# Design review: a nanobody against an archaeal Toprim domain protein

Target, a Toprim domain-containing protein from a Hadesarchaea archaeon: MPKVREEGALGRRTIEGLDAELIEEAREALTEVEEYAAEGVPILVEGKKDREALERLSIRGTILELSRGGRMLNLLESLKYKRVLILTDFDTKGRELASFCCKHLVKLGVEPILEPYQKLRKLRKKFKEVESLVKLRTLLERIEWRGQKTTSWKGVQ

Starting nanobody: QVQLQESGGGLVQAGDSLRLSCTTSGSIFRPGAMGWFRQAPGEEREFGASISRLGRTEYADSVKGRFTISRDNAKNTVYLQMNSLKAEDTAVYYCAASRGFGGFAEGPPDYWGQGTQVTVSS

Modelled complex:
Amino acid sequence: MPKVREEGALGRRTIEGLDAELIEEAREALTEVEEYAAEGVPILVEGKKDREALERLSIRGTILELSRGGRMLNLLESLKYKRVLILTDFDTKGRELASFCCKHLVKLGVEPILEPYQKLRKLRKKFKEVESLVKLRTLLERIEWRGQKTTSWKGVQ
Amino acid sequence: QVQLQESGGGLVQAGDSLRLSCTTSGSIFRPGAMGWFRQAPGEEREFGASISRLGRTEYADSVKGRFTISRDNAKNTVYLQMNSLKAEDTAVYYCAASRGFGGFAEGPPDYWGQGTQVTVSS
Repeated sequence: MPKVREEGALGRRTIEGLDAELIEEAREALTEVEEYAAEGVPILVEGKKDREALERLSIRGTILELSRGGRMLNLLESLKYKRVLILTDFDTKGRELASFCCKHLVKLGVEPILEPYQKLRKLRKKFKEVESLVKLRTLLERIEWRGQKTTSWKGVQ
Repeated sequence: QVQLQESGGGLVQAGDSLRLSCTTSGSIFRPGAMGWFRQAPGEEREFGASISRLGRTEYADSVKGRFTISRDNAKNTVYLQMNSLKAEDTAVYYCAASRGFGGFAEGPPDYWGQGTQVTVSS
């Protein structure tokens, strides 16, 4: 079980050597990606490996690959969605590609969603690609925050 | 340790409005779905309203149109605006939160607050 450790004079917490606040923010971001996908918002990724990684994460929805040769602008211009989530790789090239897509989508009247990407990028020293998010989820699944619970309730009807 | 702290309960007259707040504290945990349940004396705790991380709402039929749930993600706070209150709304109101994005249809909330009393007199 990963341990939450407190380090330094400011009481900063870590989980397996990573900043615990950044890890929790990444969990938040993956939760948001899952919700956007469930709402029918398409996710733009760089290539096939990234799409397959999201499918392994059980993120179900429309996943569109940007690495279709020189036809990326045709893809962006053909989108019939009001919003798209951009999820390119987290390295420098991936950030530049995200910026390029964002600028073009705005010109086309399509809202680019970047907040989950920006949160996940903060861990780019360890998780550089969308493909590596499978490993991040495995870490996140081992972390449990304790709190008060009750054992009885009526659920949604 | 995750703590959900409700506030804003009290005694009001039928027809009045009341606003409940619930803040997540005591941890770096950032809630996914949040919501409100209520429990009248002698009854089981029942669903009132929920709001997803991205703002999708769901309401029990008994409160639909009168209650509005909203959230402020920067403050990890959820609100319940309760309008046109009735005696039947008298209950302890519990804040709830989950790790996941969905409402509470697929499973129980992960965390509960201690509750705040709302009493509606006629």

The site is a glutamate-rich helical stretch of the target, roughly Ala20 to Glu39, together with a segment around Trp145 and Trp153. The nanobody's CDR1 and CDR2 lie along the acidic stretch, CDR3 reaches both regions, and framework residues meet the Trp153 end. Numbering is sequential along each chain and follows no antibody scheme.

All structures and binding effects here are predicted by computation, not measured in a laboratory. Every edit is to the nanobody, and each mutant is built on and compared with the reference, the best design up to that point.

## 1. Ser52→Arg

The predicted outcome of Ser52→Arg for engagement of the target is an improvement. In CDR2, serine hydrogen-bonds to target Glu35. Arginine lies against that glutamate and reaches target Glu34 to form a salt bridge, so a long, positive side chain appears to suit this acidic patch. Although CDR1 gives up some contacts, this mutant becomes the reference.

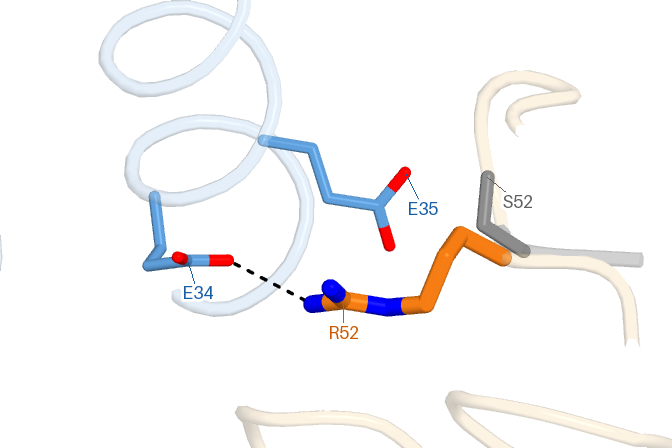
Ser52→Arg beside target Glu34 and Glu35, with the old side chain gray, the new one orange and target residues blue. These views use one predicted model apiece and draw its polar contacts as dashes; the text counts only contacts that most of the models share.

## 2. Arg30→His/Arg52→His/Phe101→Arg

Against the target, this variant is predicted to perform far worse than the reference, and no reliable binding mode emerges. Shorter, mostly neutral histidines replace the arginines that pair with target Glu28 and Glu34. In CDR3, a charge replaces the ring that rests against target Leu30, Thr31 and Ile59. Any of these changes could be responsible.

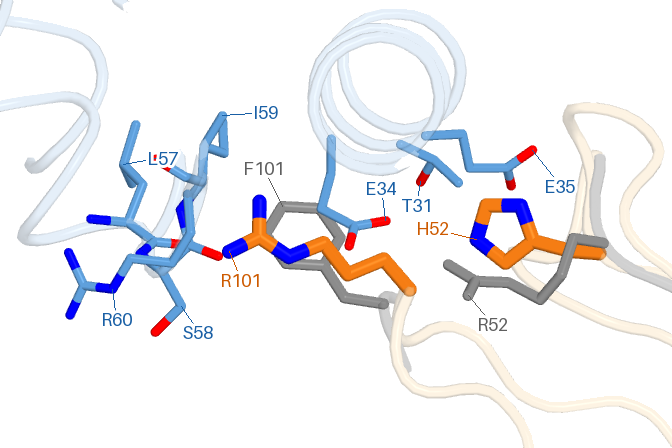
Phe101→Arg and Arg52→His laid onto the earlier design's pose, near target Thr31, Glu34, Glu35 and Ile59.

## 3. Arg53→Lys

Our model suggests that Arg53→Lys greatly hinders recognition of the target. This CDR2 arginine forms salt bridges with target Glu28 and Glu32, whereas lysine here keeps only the Glu28 bridge. Nanobody Val2 and Phe29 also lose their hold on target Arg146 and Trp145. Charge is conserved, so the cost may lie in how that charge is positioned.

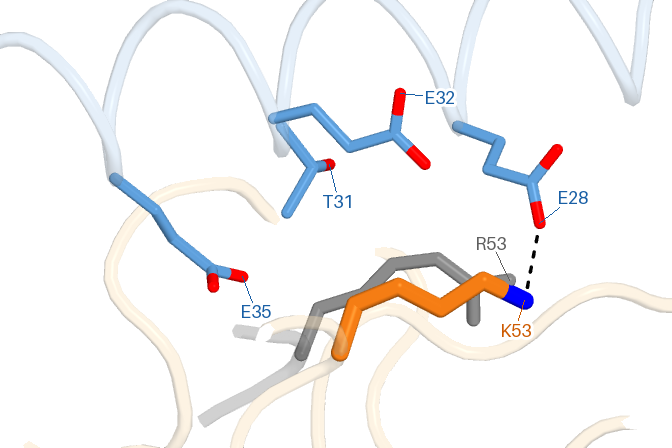
Arg53→Lys among target Glu28, Thr31, Glu32 and Glu35.

## 4. Phe29→Tyr/Arg56→Gly/Pro108→Met

Binding-wise, this variant is predicted to be severely impaired, with no dependable placement on the target. In the reference, CDR1 Phe29 leans on target Trp145, CDR3 Pro108 sits against target Trp153, and CDR2 Arg56 grazes target Ala38. The edits alter both tryptophan contacts and remove a positive charge, and their effects cannot be separated.

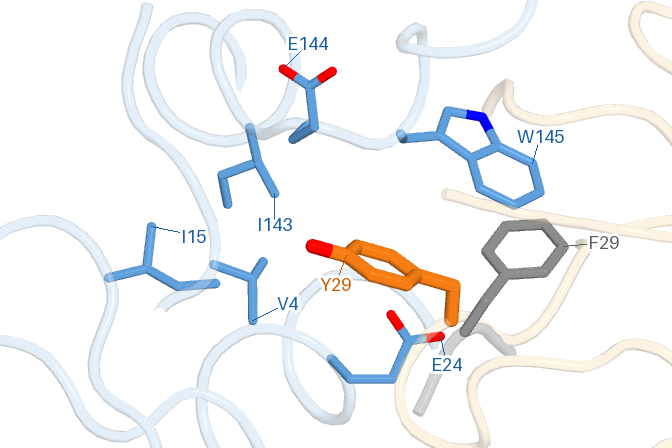
Phe29→Tyr near target Glu24, Ile143, Glu144 and Trp145.

## 5. Gly102→Arg/Asp110→Glu

Owing to Gly102→Arg/Asp110→Glu, the modelled complex strengthens. The contacts at these CDR3 positions do not explain why: neither residue at 102 steadily touches the target, and both at 110 only brush target Gln148. Elsewhere, nanobody Arg30 settles against target Glu25 and Glu28, while Arg99 loses hydrogen bonds to the target backbone. A change in loop shape or a more positive overall charge may help. Both edits enter the reference.

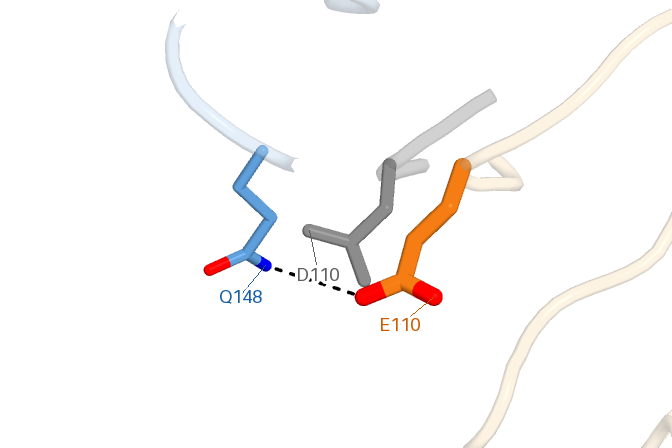
Asp110→Glu beside target Gln148.

## 6. Ile28→Thr/Arg52→Ser/Glu58→Asn

The predicted outcome of these edits for target engagement is a large loss. In CDR1, the smaller, polar threonine keeps contact with target Glu21 and Glu24 but loses Ala20. Ser52 restores the original hydrogen bond to target Glu35, and position 58 stays clear of the target. Nanobody Arg30 trades its salt bridge with target Glu25 for one with Glu21. Reversing the first mutant's edit probably contributes, though it is not isolated here.

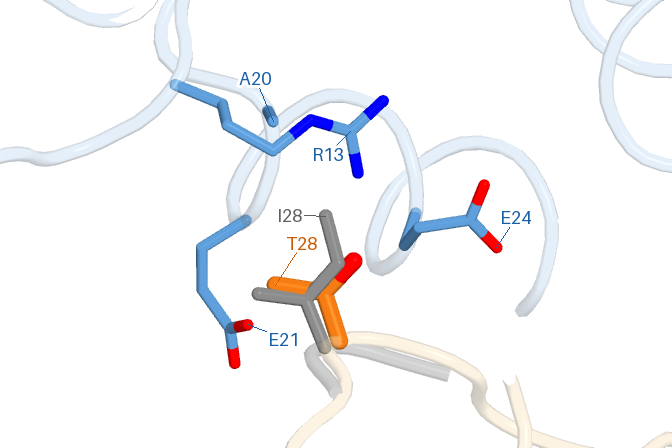
Ile28→Thr near target Ala20, Glu21 and Glu24.

## 7. Phe29→Tyr/Arg56→Tyr/Pro108→Thr

This variant is expected to bind far worse than the reference, and the model cannot place it convincingly. Phe29 now only skims target Glu24 and Arg27, Arg56 skims target Glu39, and Pro108 still meets target Trp153. Such modest contacts hardly explain the result. An effect on loop conformation is possible.

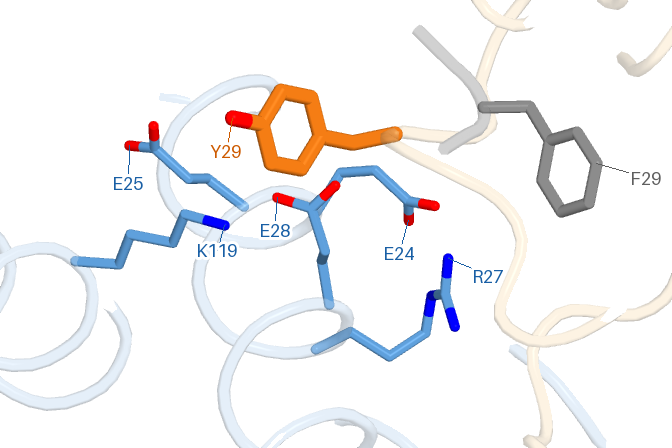
Phe29→Tyr laid onto the earlier design's pose, near target Glu24, Arg27 and Glu28.

## 8. Phe29→Leu/Leu54→Phe

The model suggests that Phe29→Leu/Leu54→Phe strongly hinders recognition, leaving the binding mode unresolved. In CDR2, Leu54 nestles against target Glu35 and Tyr36, and its backbone hydrogen-bonds to Glu35. A rigid ring may crowd that spot, or CDR1 may need its aromatic residue at 29. Preserving hydrophobicity at both positions is not enough.

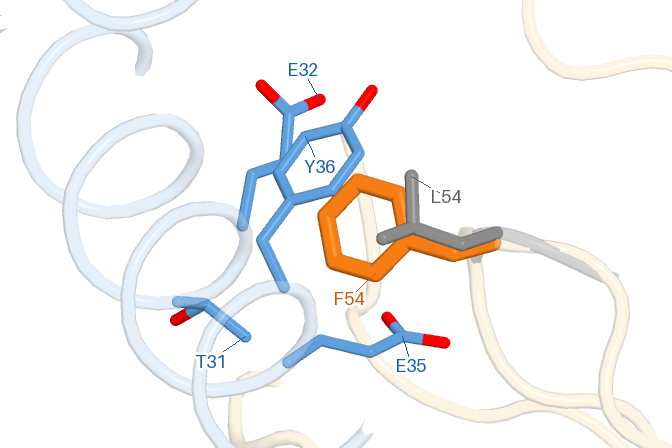
Leu54→Phe laid onto the earlier design's pose, near target Glu32, Glu35 and Tyr36.

## 9. Glu58→Asn/Phe101→Tyr

Predicted binding is badly impaired in the Glu58→Asn/Phe101→Tyr variant. Phe101 covers target Glu34, Glu35 and Ala38, while the tyrosine here sits against Thr31 and Glu34. Asn58, in CDR2, makes only glancing contact with target Val156, and framework Arg45 leaves target Trp153. The ring's displacement could matter, but it cannot be pinned on the new hydroxyl.

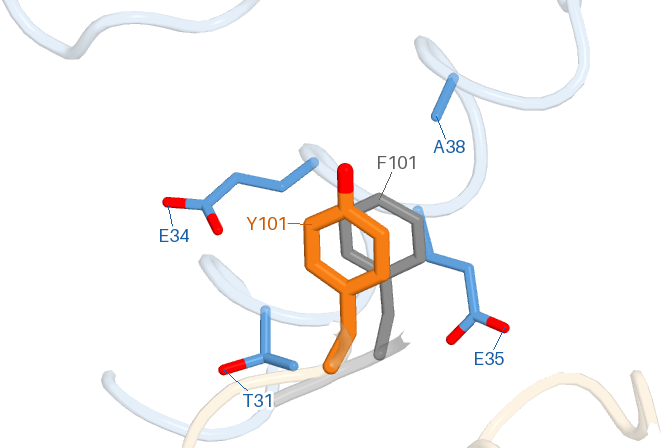
Phe101→Tyr among target Thr31, Glu34, Glu35 and Ala38.

## 10. Phe29→Leu/Leu54→Val/Arg99→Asn

With these edits, the predicted complex weakens sharply and has no trustworthy geometry. Valine shortens the side chain facing target Glu35 and Tyr36. CDR3 Arg99 lies along target Arg27 and makes backbone hydrogen bonds to Arg27 and Thr31. Asparagine would remove the like-charge pairing there, but also much of the side chain's reach. With Phe29 changed too, the cause remains open.

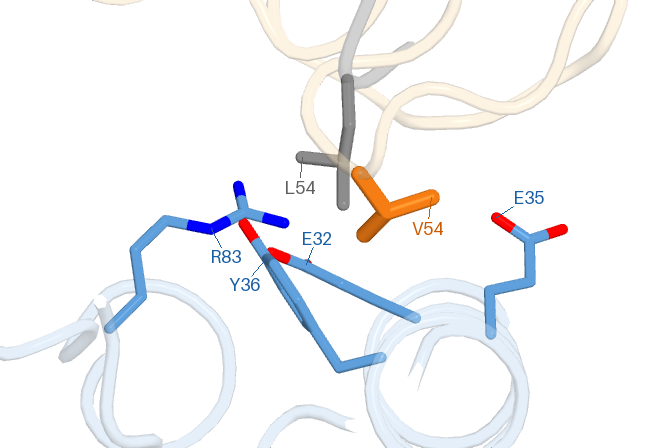
Leu54→Val near target Glu32, Glu35 and Tyr36.

## 11. Phe101→Tyr/Pro108→Gln

The computed outcome of Phe101→Tyr/Pro108→Gln for target engagement is essentially no change. The nanobody shifts its pose, and tyrosine covers target Glu34, Glu35 and Ala38 as phenylalanine does. Gln108 lacks proline's steady contact with target Trp153. Tyrosine can therefore be accommodated at 101, and proline at 108 seems dispensable. The reference stays as it is.

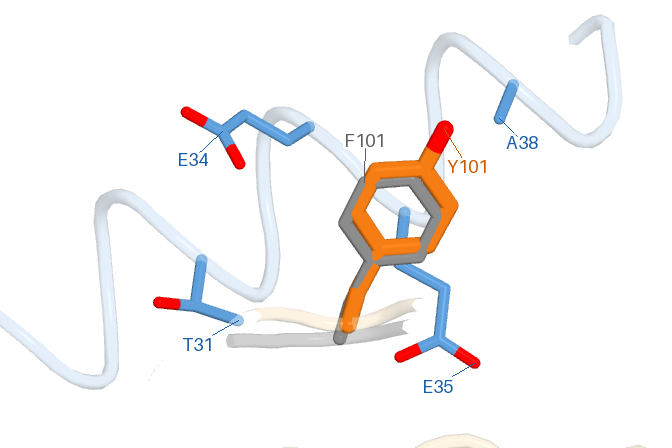
Phe101→Tyr beside target Thr31, Glu34, Glu35 and Ala38.

## 12. Pro31→Tyr/Arg52→Glu

Against the target, this variant is predicted to fall far short of the reference, yielding no credible complex. Glu52 puts a negative charge where arginine rests against target Glu35, which is likely repulsive. Pro31 has only a faint contact with target Arg27, but a bulky tyrosine could also reshape CDR1.

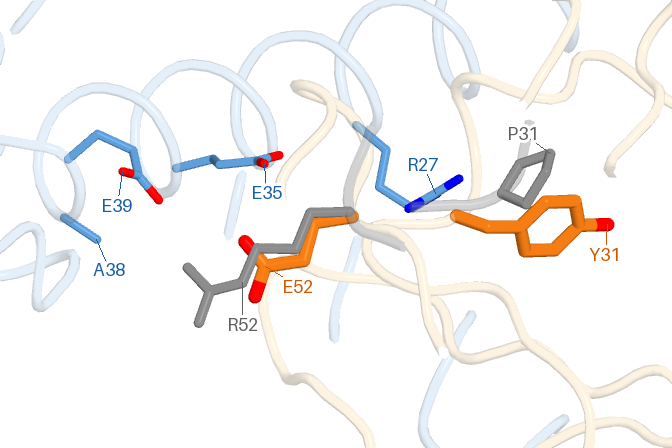
Arg52→Glu and Pro31→Tyr laid onto the earlier design's pose, near target Arg27, Glu35, Ala38 and Glu39.

## 13. Leu54→Met/Gly55→Ser/Pro108→Ser

Our model suggests that these edits hinder recognition of the target. Methionine keeps leucine's contacts with target Glu35 and Tyr36, but the backbone hydrogen bond to Glu35 disappears. Ser55 loses glycine's light touch on the same residue, and Ser108 only grazes target Trp153. The CDR2 turn may fit less closely, although no single edit can be blamed.

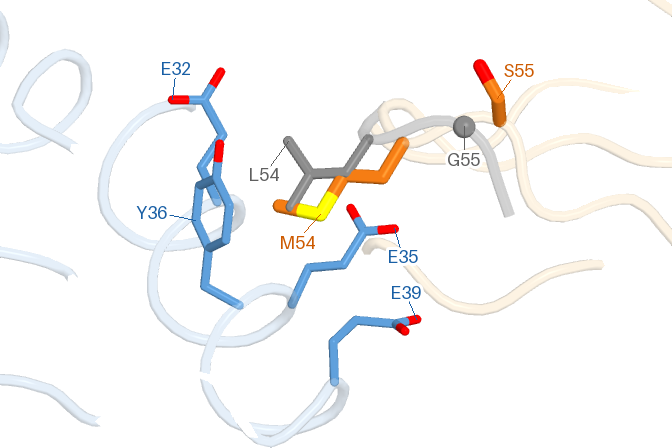
Leu54→Met and Gly55→Ser near target Glu32, Glu35, Tyr36 and Glu39.

## 14. Arg52→Lys/Arg56→Leu

Binding-wise, the Arg52→Lys/Arg56→Leu variant is expected to be much impaired. Lysine still lies against target Glu35, but Leu56 loses arginine's marginal contact with target Glu39. Nanobody Arg30 also loses its backbone hydrogen bond to target Glu24. These changes look small for so large an effect, though removing positive charge near the glutamates may add to it.

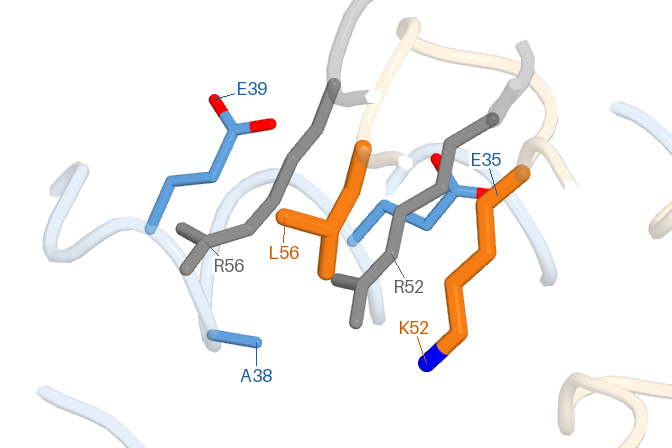
Arg52→Lys and Arg56→Leu near target Glu35, Ala38 and Glu39.

## 15. Ile28→Val

Owing to Ile28→Val, the computed complex weakens. Like threonine in mutant 6, valine retains target Glu21 and Glu24 but no longer reaches Ala20, and nanobody Arg30 picks up a salt bridge with target Glu21. Valine is nonpolar, so this isolated edit points to length: isoleucine's extra carbon seems to complete the fit.

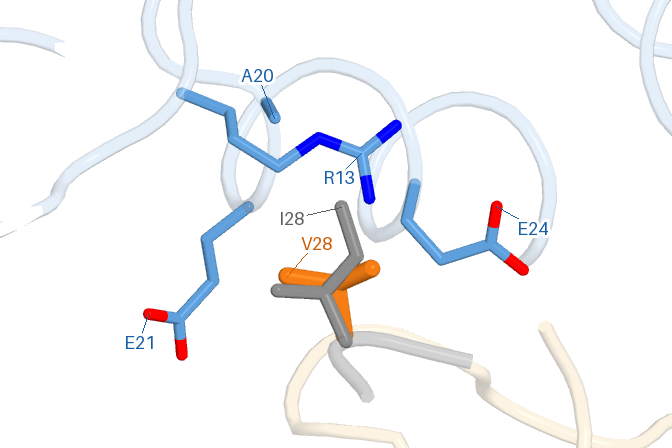
Ile28→Val beside target Ala20, Glu21 and Glu24.

## 16. Arg52→Lys

The predicted outcome of Arg52→Lys alone is a large loss of engagement. Lysine makes only slight contact with target Glu35. Nanobody Phe101 loses target Ala38, and Arg30 again loses its backbone hydrogen bond to target Glu24. This edit could account for mutant 14 by itself. Arginine's broad, flat guanidinium group apparently offers something beyond charge, since the reference holds Glu35 without a salt bridge from this position.

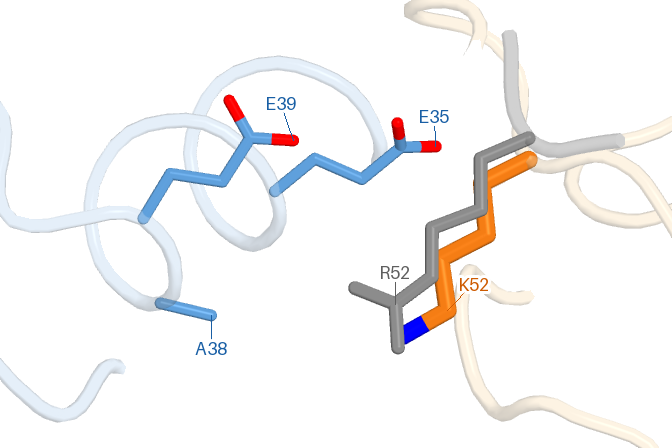
Arg52→Lys near target Glu35, Ala38 and Glu39.

## 17. Phe29→Leu/Leu54→Arg/Phe101→Gln

This variant is predicted to perform far worse than the reference, and its position on the target is uncertain. Charged or polar side chains replace the leucine against target Glu35 and Tyr36 and the ring over target Glu34 and Ala38. Even an acidic helix offers nonpolar surface, which these edits may cover poorly. However, mutants 8 and 10 share both Phe29→Leu and this result.

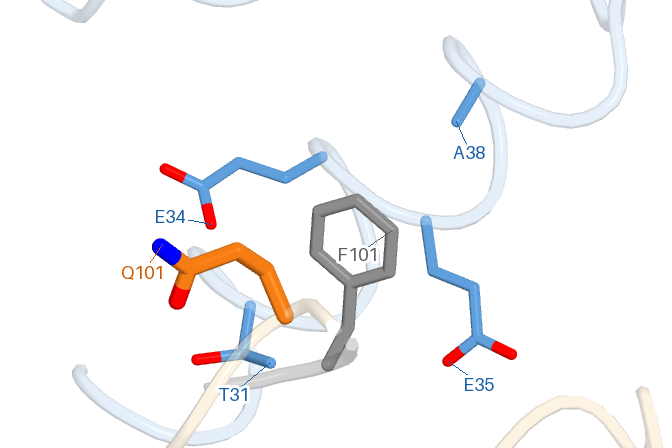
Phe101→Gln laid onto the earlier design's pose, near target Thr31, Glu34, Glu35 and Ala38.

## 18. Arg53→Lys/Phe101→Tyr/Pro108→Gln

The model suggests that these edits enhance recognition of the target. In a shifted pose, Lys53 keeps the salt bridges to both target Glu28 and Glu32, though its backbone hydrogen bond to Glu35 goes. Tyr101 covers target Glu34, Glu35 and Ala38, and Gln108 rests against target Trp153. Nanobody Arg99 gains a salt bridge with target Glu144, while Arg45 leaves Trp153.

Only Lys53 separates this mutant from mutant 11, so lysine helps in this background despite its cost in mutant 3. The difference may be that it now reaches both glutamates. All three edits are kept.

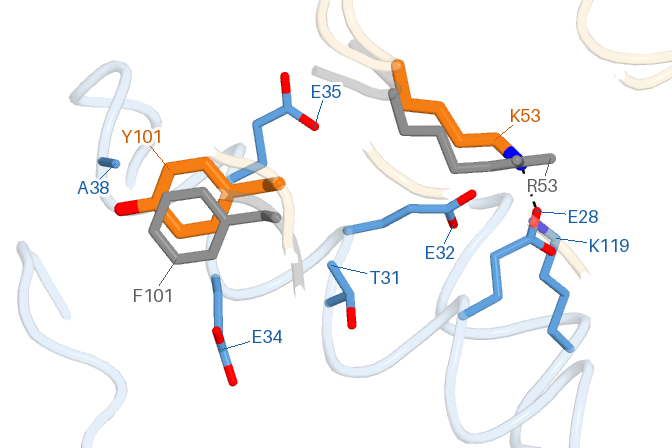
Arg53→Lys and Phe101→Tyr near target Glu28, Glu32, Glu34, Glu35, Ala38 and Lys119.

## The resulting design

Mutant 18 is the best design overall, carrying Ser52→Arg/Arg53→Lys/Phe101→Tyr/Gly102→Arg/Pro108→Gln/Asp110→Glu. Its interface is modelled with confidence, and it is predicted to bind far better than the starting nanobody.

Final sequence: QVQLQESGGGLVQAGDSLRLSCTTSGSIFRPGAMGWFRQAPGEEREFGASIRKLGRTEYADSVKGRFTISRDNAKNTVYLQMNSLKAEDTAVYYCAASRGYRGFAEGQPEYWGQGTQVTVSS

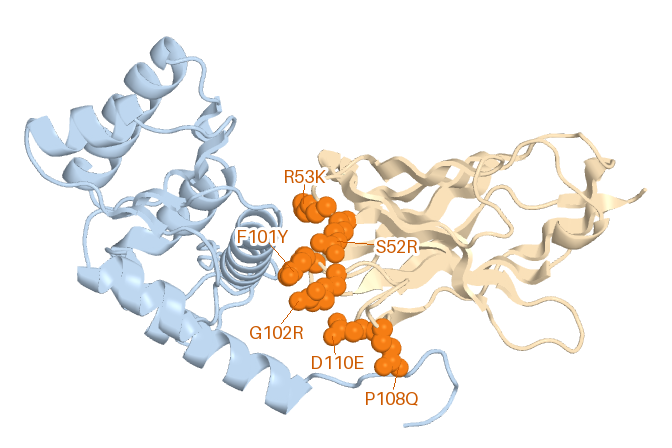
The whole final complex, with the target pale blue, the nanobody pale orange and side chains that differ from the start as orange spheres.

## What this target wants from a binder

The predictions favor well-placed positive side chains along the target's acidic helix. Nanobody Arg30 pairs with target Glu25 and Glu28, Lys53 with Glu28 and Glu32, and Arg56 with Glu39, while Arg99 reaches across to Glu144. Position 52 prefers arginine against target Glu35, with serine and lysine each predicted to bind less well. At 53, the choice between arginine and lysine depends on the rest of the design.

Between the charges, the predictions favor close packing: isoleucine at 28 to reach target Ala20, leucine at 54 against Glu35 and Tyr36, and an aromatic ring at 101 over Glu34, Glu35 and Ala38. Nanobody Phe37, Gln108, Pro109 and Trp112 gather around target Trp153. Arg102 and Glu110 are favored as a pair, for reasons the contacts leave unclear.

The predictions argue against shortening position 28, putting an acid at 52, or assuming that arginine and lysine are interchangeable. They also counsel keeping Phe29 and Leu54: every mutant that replaces either fares worse, although neither is ever edited alone.